# Replacements in an antibody Fv against an iron-only hydrogenase system regulator

The binder covered a surface of a bacterial iron-only hydrogenase system regulator where a histidine-rich loop met two helices and a short stretch bearing a glutamate. Structures and binding outcomes alike came from a structure prediction model, and none was measured at the bench.

Target: MPLEKHVIFGVHITDRIHHVDPVQHLFTEFGCSIRTRLGLHEAQKDFCSPNGLIVLEMVGDDDTHKEFIDKLNAIEGVEAQQMVFDHP

Starting Fv: VH: QVQLLQSGAELVRPGSSVKISCKASGYTFTSYHTHWVKQRPGQGLEWIGQIYPASGRTHYNGNFRDKATLTADKSSSTAYMHLSSLTSEDSAVYFCARRSEESPAFAYWGQGTLVTVSA VL: DIQMTQSPASLSVSVGETVTITCRASENIYNYLIWYQQKQGKSPQLLVYAADNLADGVPSRFSGSGSGTQYSLKINSLQSEDFGSYYCQHAYIGPRTFGAGTKLEIK

Backbone model:
């Protein structure tokens, strides 16, 4: 089987209360492209932390990944970046 | 408190370019997106795009992807918008804006920069 | 992209009247709906966020309502300072878009 590249999304939510619902709606929309989801919290826990970090292992094509990350980054307080590891 | 101070009016010729500045004060510039909005005379508002100064990451309204380029200088707390290949359709007031502390709504606006493209 | 359809485009009304401006989103925006007021020659000013929350300093004669794809701004007992233009905006996902605006003029 040909080796596939590994794509990891880091999703940092720097803005608090009003952005969680849009992120969850996007995760549902792109759910077929998410293999693994890990949620991390900041140390503060006033209301499940005003900051959060989510790590996603992605599958699917590059065009879907671009659409997803662009939509994530269009949510104020959300910064999403990807790491791509090519296989020889 | 939070202030966004834009550069002054520009009178430019078709086919040229212009760079508008938006100097932020009263908040941590790198912690918030800076947004840009266009308003042609007597017309409505159109979102151009956003930049996150900490990373320099940008996102654009598709209508402006080949027109506007957003940059930010963290050391001077200043956001910039470069408009290229100017036509009469680019004559407008351009605003920078920042969201409120508690919602995505734009609570803070620059005073606007008038760009007039004239032959 | 999510499109915002705002109506009416203009209104000519008298002080003391009640007006309603509507905004329809092309898809559910989950109450991420914002209203701005703009006086001629000035920057827009925030009136309402999250569909029905008044921004600080906004008079109680203003109210926002709606859900899903249908939203409204209501101004009770219109005052002379309320004339100007009003815009809705969504802040859900994707590019932010504004309604085309409503110009509110003195009759």
């Amino acid at each position: 089987m040909p080796l596939e590249k590994h794509v990891i999304f880091g999703v940092h939510i720097t803005d608090r209360i009003h952005h969680v619902d849009p992120v969850q709606h996007l995760f549902t929309e792109f759910g077929c492209s998410i293999r693994t989801r890990l949620g991390l919290h900041e140390a503060q826990k006033d209301f499940c932390s005003p900051n959060g970090l989510i790590v996603l292992e992605m599958v699917g094509d590059d065009d879907t990944h671009k659409e997803f990350i662009d939509k994530l980054n269009a949510i104020e307080g959300v910064e999403a970046q990807q790491m791509v590891f090519d296989h020889p | 408190q939070v202030q966004l101070l834009q550069s002054g009016a520009e009178l430019v010729r078709p086919g040229s370019s212009v760079k508008i500045s938006c100097k932020a004060s009263g908040y941590t510039f790198t912690s918030y997106h800076t947004h840009w909005v266009k308003q042609r005379p007597g017309q409505g508002l159109e979102w151009i795009g956003q930049i996150y100064p900490a990373s320099g990451r940008t996102h654009y309204n598709g209508n402006f992807r080949d027109k506007a380029t957003l940059t930010a200088d963290k050391s001077s707390s200043t956001a910039y918008m470069h408009l290229s290949s100017l036509t009469s359709e680019d004559s407008a007031v351009y605003f920078c804006a920042r969201r409120s502390e508690e919602s995505p709504a734009f609570a803070y606006w620059g005073q606007g920069t008038l760009v007039t493209v004239s032959a | 992209d999510i499109q915002m359809t705002q109506s009416p485009a203009s209104l000519s009304v008298s002080v003391g009247e009640t007006v309603t401006i509507t905004c329809r989103a092309s898809e559910n925006i989950y109450n991420y709906l914002i209203w701005y007021q703009q006086k001629q020659g000035k920057s827009p000013q925030l009136l309402v966020y999250a569909a029905d929350n008044l921004a600080d300093g906004v008079p109680s004669r203003f109210s926002g309502s709606g859900s899903g794809t249908q939203y409204s701004l209501k101004i009770n007992s219109l005052q002379s300072e309320d004339f100007g233009s009003y815009y809705c905006q969504h802040a859900y996902i994707g590019p932010r878009t504004f309604g085309a605006g409503t110009k509110l003029e003195i009759k």

Numbering ran sequentially along each chain, without an antibody scheme. Binder residues carry VH or VL, and residues with neither label belong to the target. Each mutant was made from, and compared with, the best design so far, called the current lead.

## VH E to Q at position 101

VH E101, in CDR-H3, had no steady contact with the target. The predicted affinity of the mutant came back flat. Glutamine found no partner either, although VH Y52 now packed against T14. This charge probably mattered little, and the starting design remained the current lead.

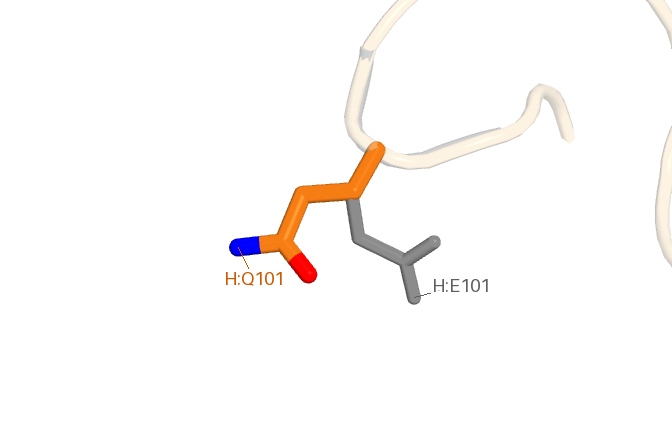
VH E to Q at position 101, with the old binder laid onto the new pose and no target residue near enough to draw; close-ups show old side chains in gray, new ones in orange and target residues in blue. In every panel, a dashed line is a polar contact in that particular model; only those that persist from model to model count as bonds in the text.

## VL Y to L at position 92

VL Y92, in CDR-L3, lay against P22 and H25 and hydrogen-bonded to H25. The mutant's computed affinity appeared higher, and it became the current lead.

Leucine kept the packing without the hydrogen bond. VL Y30 left H25, while VH Q50 gained a hydrogen bond to the A74 backbone and VH H59 gained bonds to D70. A smaller nonpolar side chain may have let the Fv seat better.

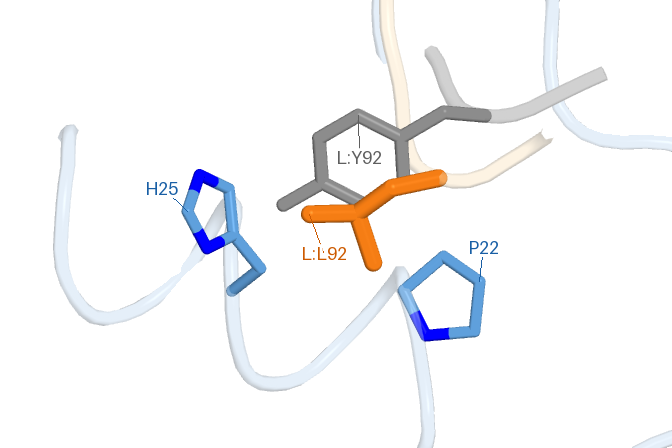
VL Y to L at position 92, with P22 and H25.

## VH R to L at position 99 and VL Y to F at position 32

VH R99, in CDR-H3, formed salt bridges with D15 and E76 and packed against I17 and E76. VL Y32, in CDR-L1, touched H18 and P22. Relative to the current lead, predicted affinity was sharply lowered, and both replacements were dropped.

The model could not place this mutant reliably. Losing the positive charge between two acidic residues seemed the likelier cause, but neither replacement was tested alone.

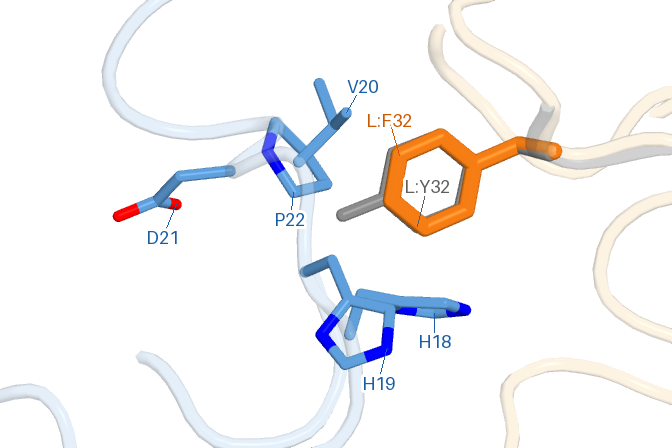
VL Y to F at position 32, laid onto the earlier design's pose, with H18, H19, V20, D21 and P22.

## VH H to Y at position 33

VH H33, in CDR-H1, rested against E76 and hydrogen-bonded to it through side chain and backbone. By the model's reckoning, the mutant was a far weaker binder, and it was set aside. No dependable pose emerged. In this background, the larger ring may have disturbed the hydrogen bonding around E76.

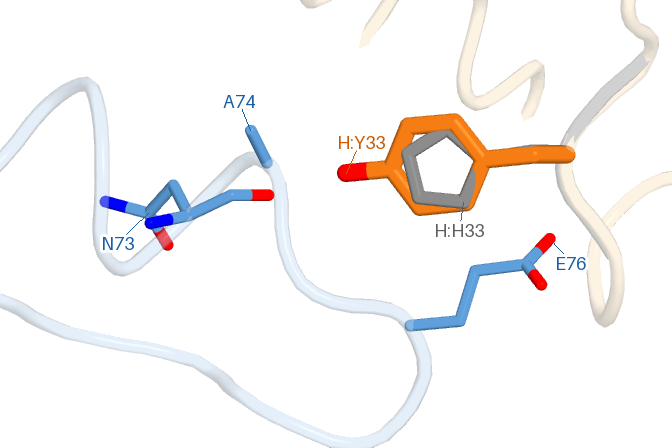
VH H to Y at position 33, laid onto the earlier design's pose, with N73, A74 and E76.

## VH P to Y at position 104 and VL Y to V at position 32

VH P104, in CDR-H3, touched I17 and H18, and VL Y32 touched H18 and P22. The mutant's predicted grip was tighter than before, making it the current lead.

VH Y104 spread across I17, V20, P22 and E76, while VL V32 settled on V20. VL Y30 returned to H25 and VL A50 reached H19. The pair may have been complementary, with valine making room for a ring from the other chain to cover the nonpolar patch.

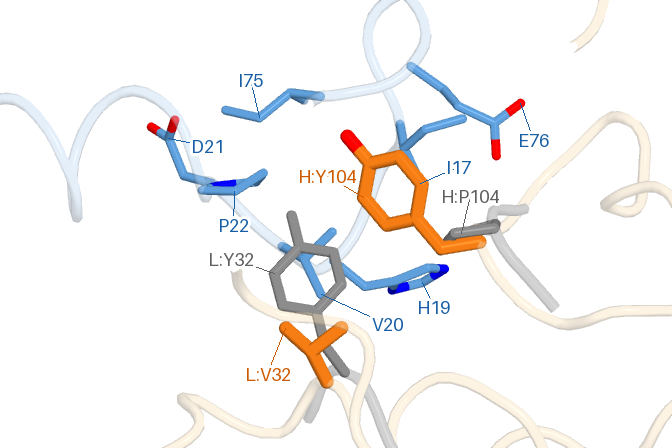
VH P to Y at position 104 and VL Y to V at position 32, with I17, V20, P22, E76 and their neighbours.

## VH R to S at position 57

VH R57, in CDR-H2, leaned on N73. This replacement weakened the modelled interaction and was not kept. Serine made no steady contact, and VH H59 lost a hydrogen bond to D70, although VH H33 gained one to E76. So small a side chain may have left this edge less supported.

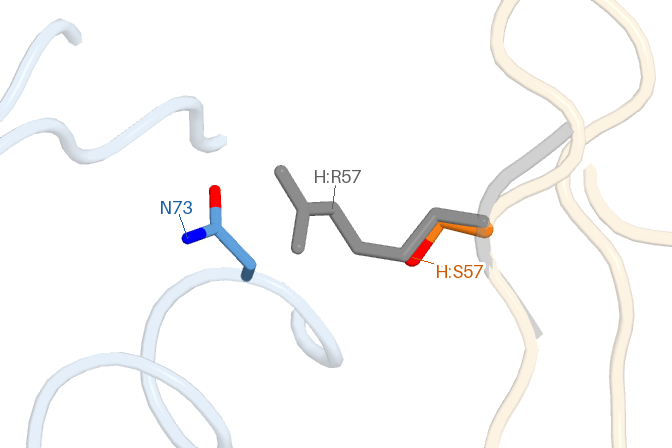
VH R to S at position 57, with N73.

## VH Y to V at position 104

VH Y104 covered I17, V20, P22 and E76. Predicted affinity went down, so tyrosine stayed. Valine held I17 and E76 but no longer reached V20 or P22, and VH H33 lost its backbone hydrogen bond to E76. New packing by VH R99 on I17 and VL Y30 on V20 apparently could not make up for the ring's breadth.

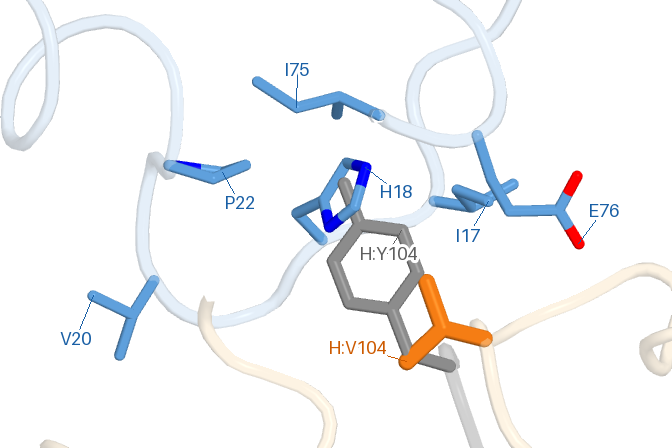
VH Y to V at position 104, with I17, V20, P22, E76 and their neighbours.

## VL I to L at position 93 and G to A at position 94

In CDR-L3, VL I93 packed against H25 and L26, while VL G94 had no lasting contact. The mutant seemed to have higher affinity in the prediction, and it took over as the current lead.

VL L93 lay against K71, A74 and I75, and VL A94 made a backbone-to-backbone hydrogen bond with A74. VL R96 gained a salt bridge to E76, VL N53 met H19, and VH H59 bonded to the N73 backbone. Backbone-mediated hydrogen bonds from VH H33, Q50 and H59 to E76, A74 and D70, respectively, were lost. The loop probably fitted the helix end better, but the credit could not be divided between the replacements.

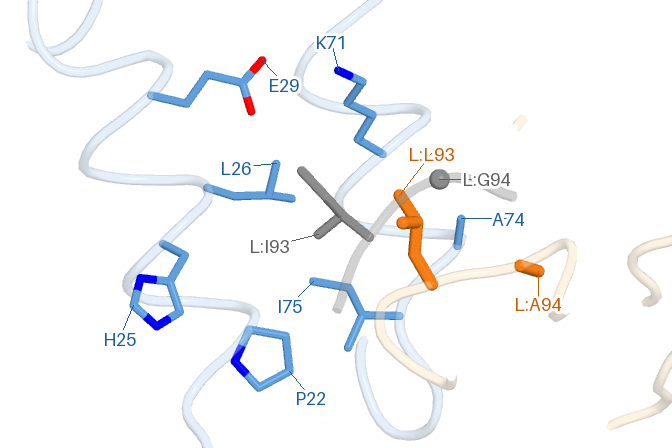
VL I to L at position 93 and G to A at position 94, with H25, L26, K71, A74, I75 and their neighbours.

## VH H to Y at position 33, in the new background

VH H33 now only packed against E76. Computed affinity was neither raised nor lowered, and histidine was retained. Tyrosine made the same contact, while VL L93 slipped off K71. Unlike in the earlier attempt, this position had no hydrogen bonds to E76 to lose, which may explain the tolerance.

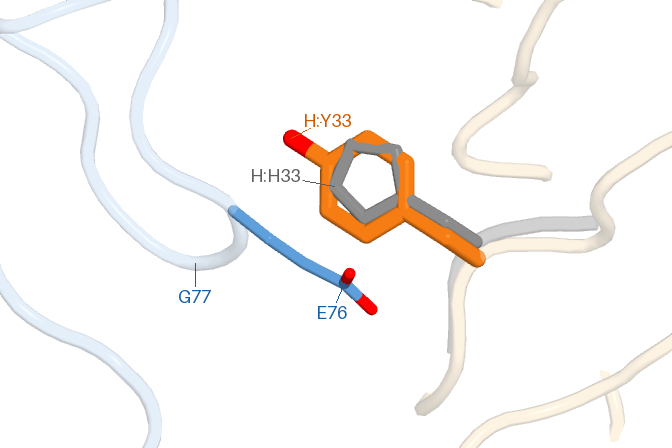
VH H to Y at position 33, with E76 and G77.

## VL V to Y at position 32

VL V32 sat on V20. The model judged the mutant a much weaker binder, and valine stayed. The restored tyrosine lay on P22 and H25 instead, and VL N53 lost H19, though VH R57 and VH R99 picked up E79 and I17. With VH Y104 already on P22, a second ring probably crowded the patch.

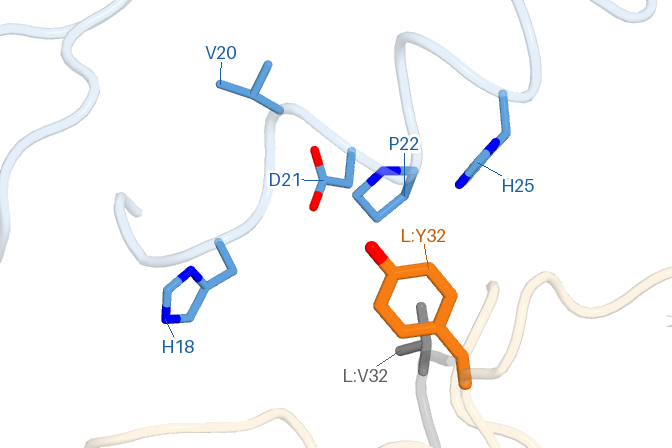
VL V to Y at position 32, with H18, V20, D21, P22 and H25.

## VL N to E at position 31 and V to P at position 32

VL N31 only grazed V20, while VL V32 packed against it. The mutant's predicted hold was far looser, and the pair was discarded.

Proline still touched V20, but glutamate had no steady partner. VL N53 lost H19 and VL L93 lost I75, while VH H59 gained packing on N73. Proline may have strained CDR-L1, or the added charge may have suited this acidic target surface poorly; the two were not separated.

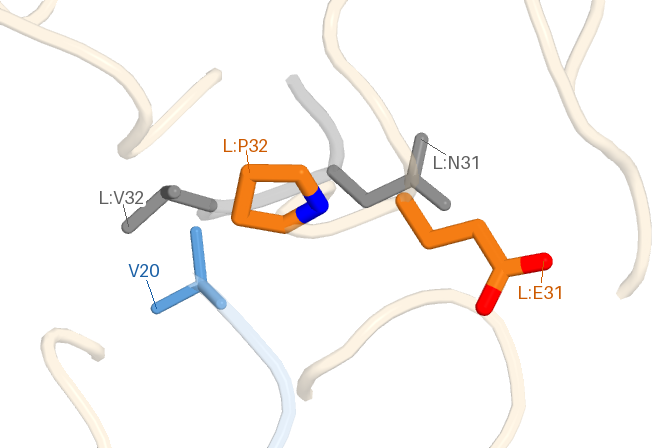
VL N to E at position 31 and V to P at position 32, with V20.

## VH H to K at position 35 and VL Y to Q at position 49

VH H35, in CDR-H1, hydrogen-bonded to E76, and the framework residue VL Y49 brushed H19. Together the replacements greatly weakened the predicted interaction, and neither was kept.

Lysine formed a salt bridge with E76, and glutamine made no steady contact. VH H33 and VL R96 gained hydrogen bonds, while VH H59 left A74. These contacts did not explain the drop. Another positive charge near VH R99 and VL R96 may have been costly, but so may the loss of the framework ring.

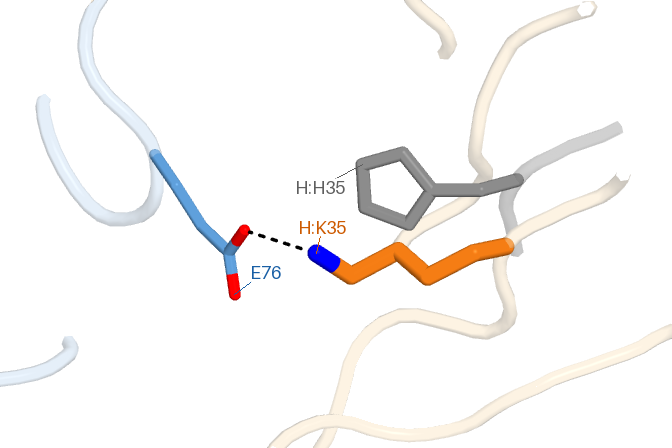
VH H to K at position 35, with E76.

## VH R to F at position 57

VH R57 by now hydrogen-bonded to N73. Predicted affinity stayed about level, and arginine was retained. Phenylalanine had no steady contact, so that bond seemed dispensable. Bulk might account for the difference from serine, but the backgrounds differed and the contacts left the matter open.

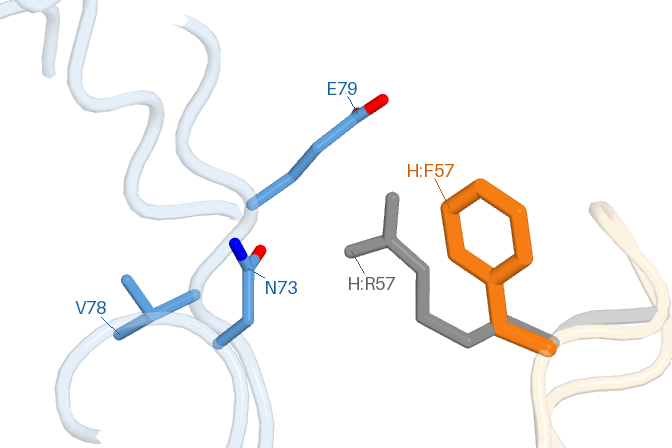
VH R to F at position 57, with N73, V78 and E79.

## VL Y to G at position 30

VL Y30, in CDR-L1, lay against H25. The mutant's modelled affinity appeared higher, and it became the current lead.

Glycine only skimmed V20 and H25. However, VL N28 now packed against H25 and hydrogen-bonded to it through its backbone, and VL L92 also gained packing there. Removing the ring probably let these neighbours close in.

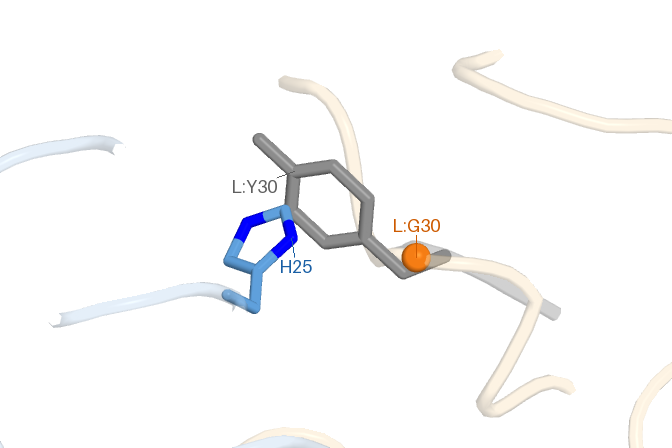
VL Y to G at position 30, with H25.

## VL N to Q at position 28

VL N28 held H25 by packing and a backbone hydrogen bond. Predicted affinity was essentially unmoved, and asparagine stayed. Glutamine lost the packing but kept the bond, suggesting that the main chain mattered more than the side chain here.

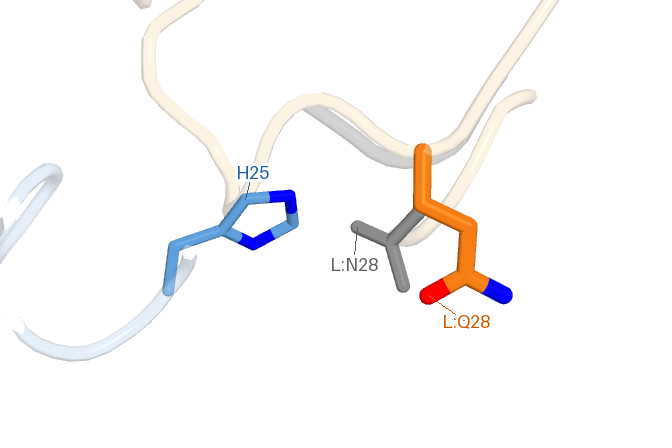
VL N to Q at position 28, with H25.

## VL L to V at position 92

VL L92 packed against P22 and H25. The model rated the mutant a weaker binder, so leucine remained. Valine made only glancing contact with P22, H25 and I75. Leucine apparently offered enough reach without the bulk of tyrosine.

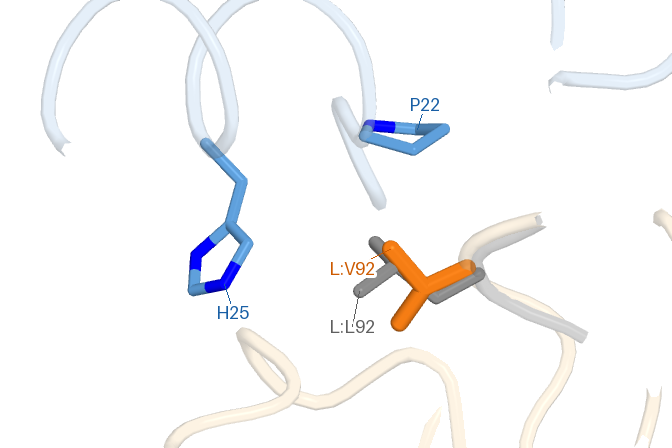
VL L to V at position 92, with P22 and H25.

## The final design and what the target favored

The best design was the mutant with VL Y to G at position 30. It also carried VH P to Y at position 104 and, in VL, Y to V at 32, Y to L at 92, I to L at 93 and G to A at 94. It was predicted to bind far better than the start, with a confidently modelled interface.

Final Fv: VH: QVQLLQSGAELVRPGSSVKISCKASGYTFTSYHTHWVKQRPGQGLEWIGQIYPASGRTHYNGNFRDKATLTADKSSSTAYMHLSSLTSEDSAVYFCARRSEESYAFAYWGQGTLVTVSA VL: DIQMTQSPASLSVSVGETVTITCRASENIGNVLIWYQQKQGKSPQLLVYAADNLADGVPSRFSGSGSGTQYSLKINSLQSEDFGSYYCQHALLAPRTFGAGTKLEIK

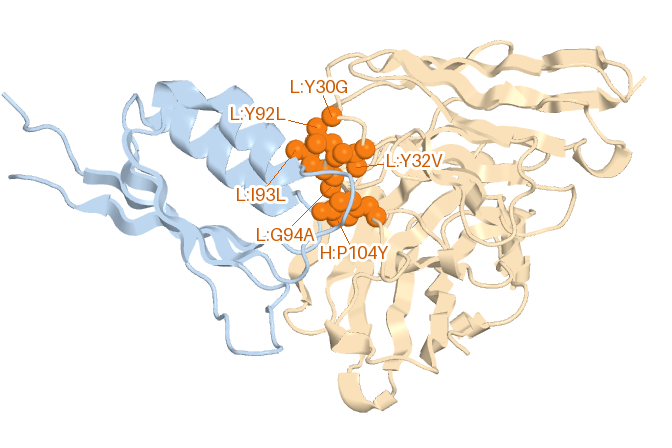
The whole final complex, with the target in pale blue, the binder in pale orange and side chains that differ from the start as orange spheres.

The predictions favored a polar setting for the target's acidic residues, with VH R99 bridging D15 and E76, and VL R96 and VH H35 also engaging E76. The nonpolar patch of I17, V20 and P22 was best served by a broad ring at VH 104 beside a compact valine at VL 32. Around H25, they favored leucine at VL 92 and glycine at VL 30, with the backbone of VL 28 supplying a hydrogen bond. Leucine and alanine at VL 93 and 94, as a pair, suited the helix end at K71, A74 and I75.

The predictions argued against tyrosine at VL 30 or 92, a ring at VL 32 alongside VH Y104, valine at VH 104 or VL 92, and serine at VH 57. Tyrosine at VH 33 offered no gain even when tolerated. Leucine at VH 99, lysine at VH 35 and proline at VL 32 also warranted caution, though each fared badly only as part of a pair.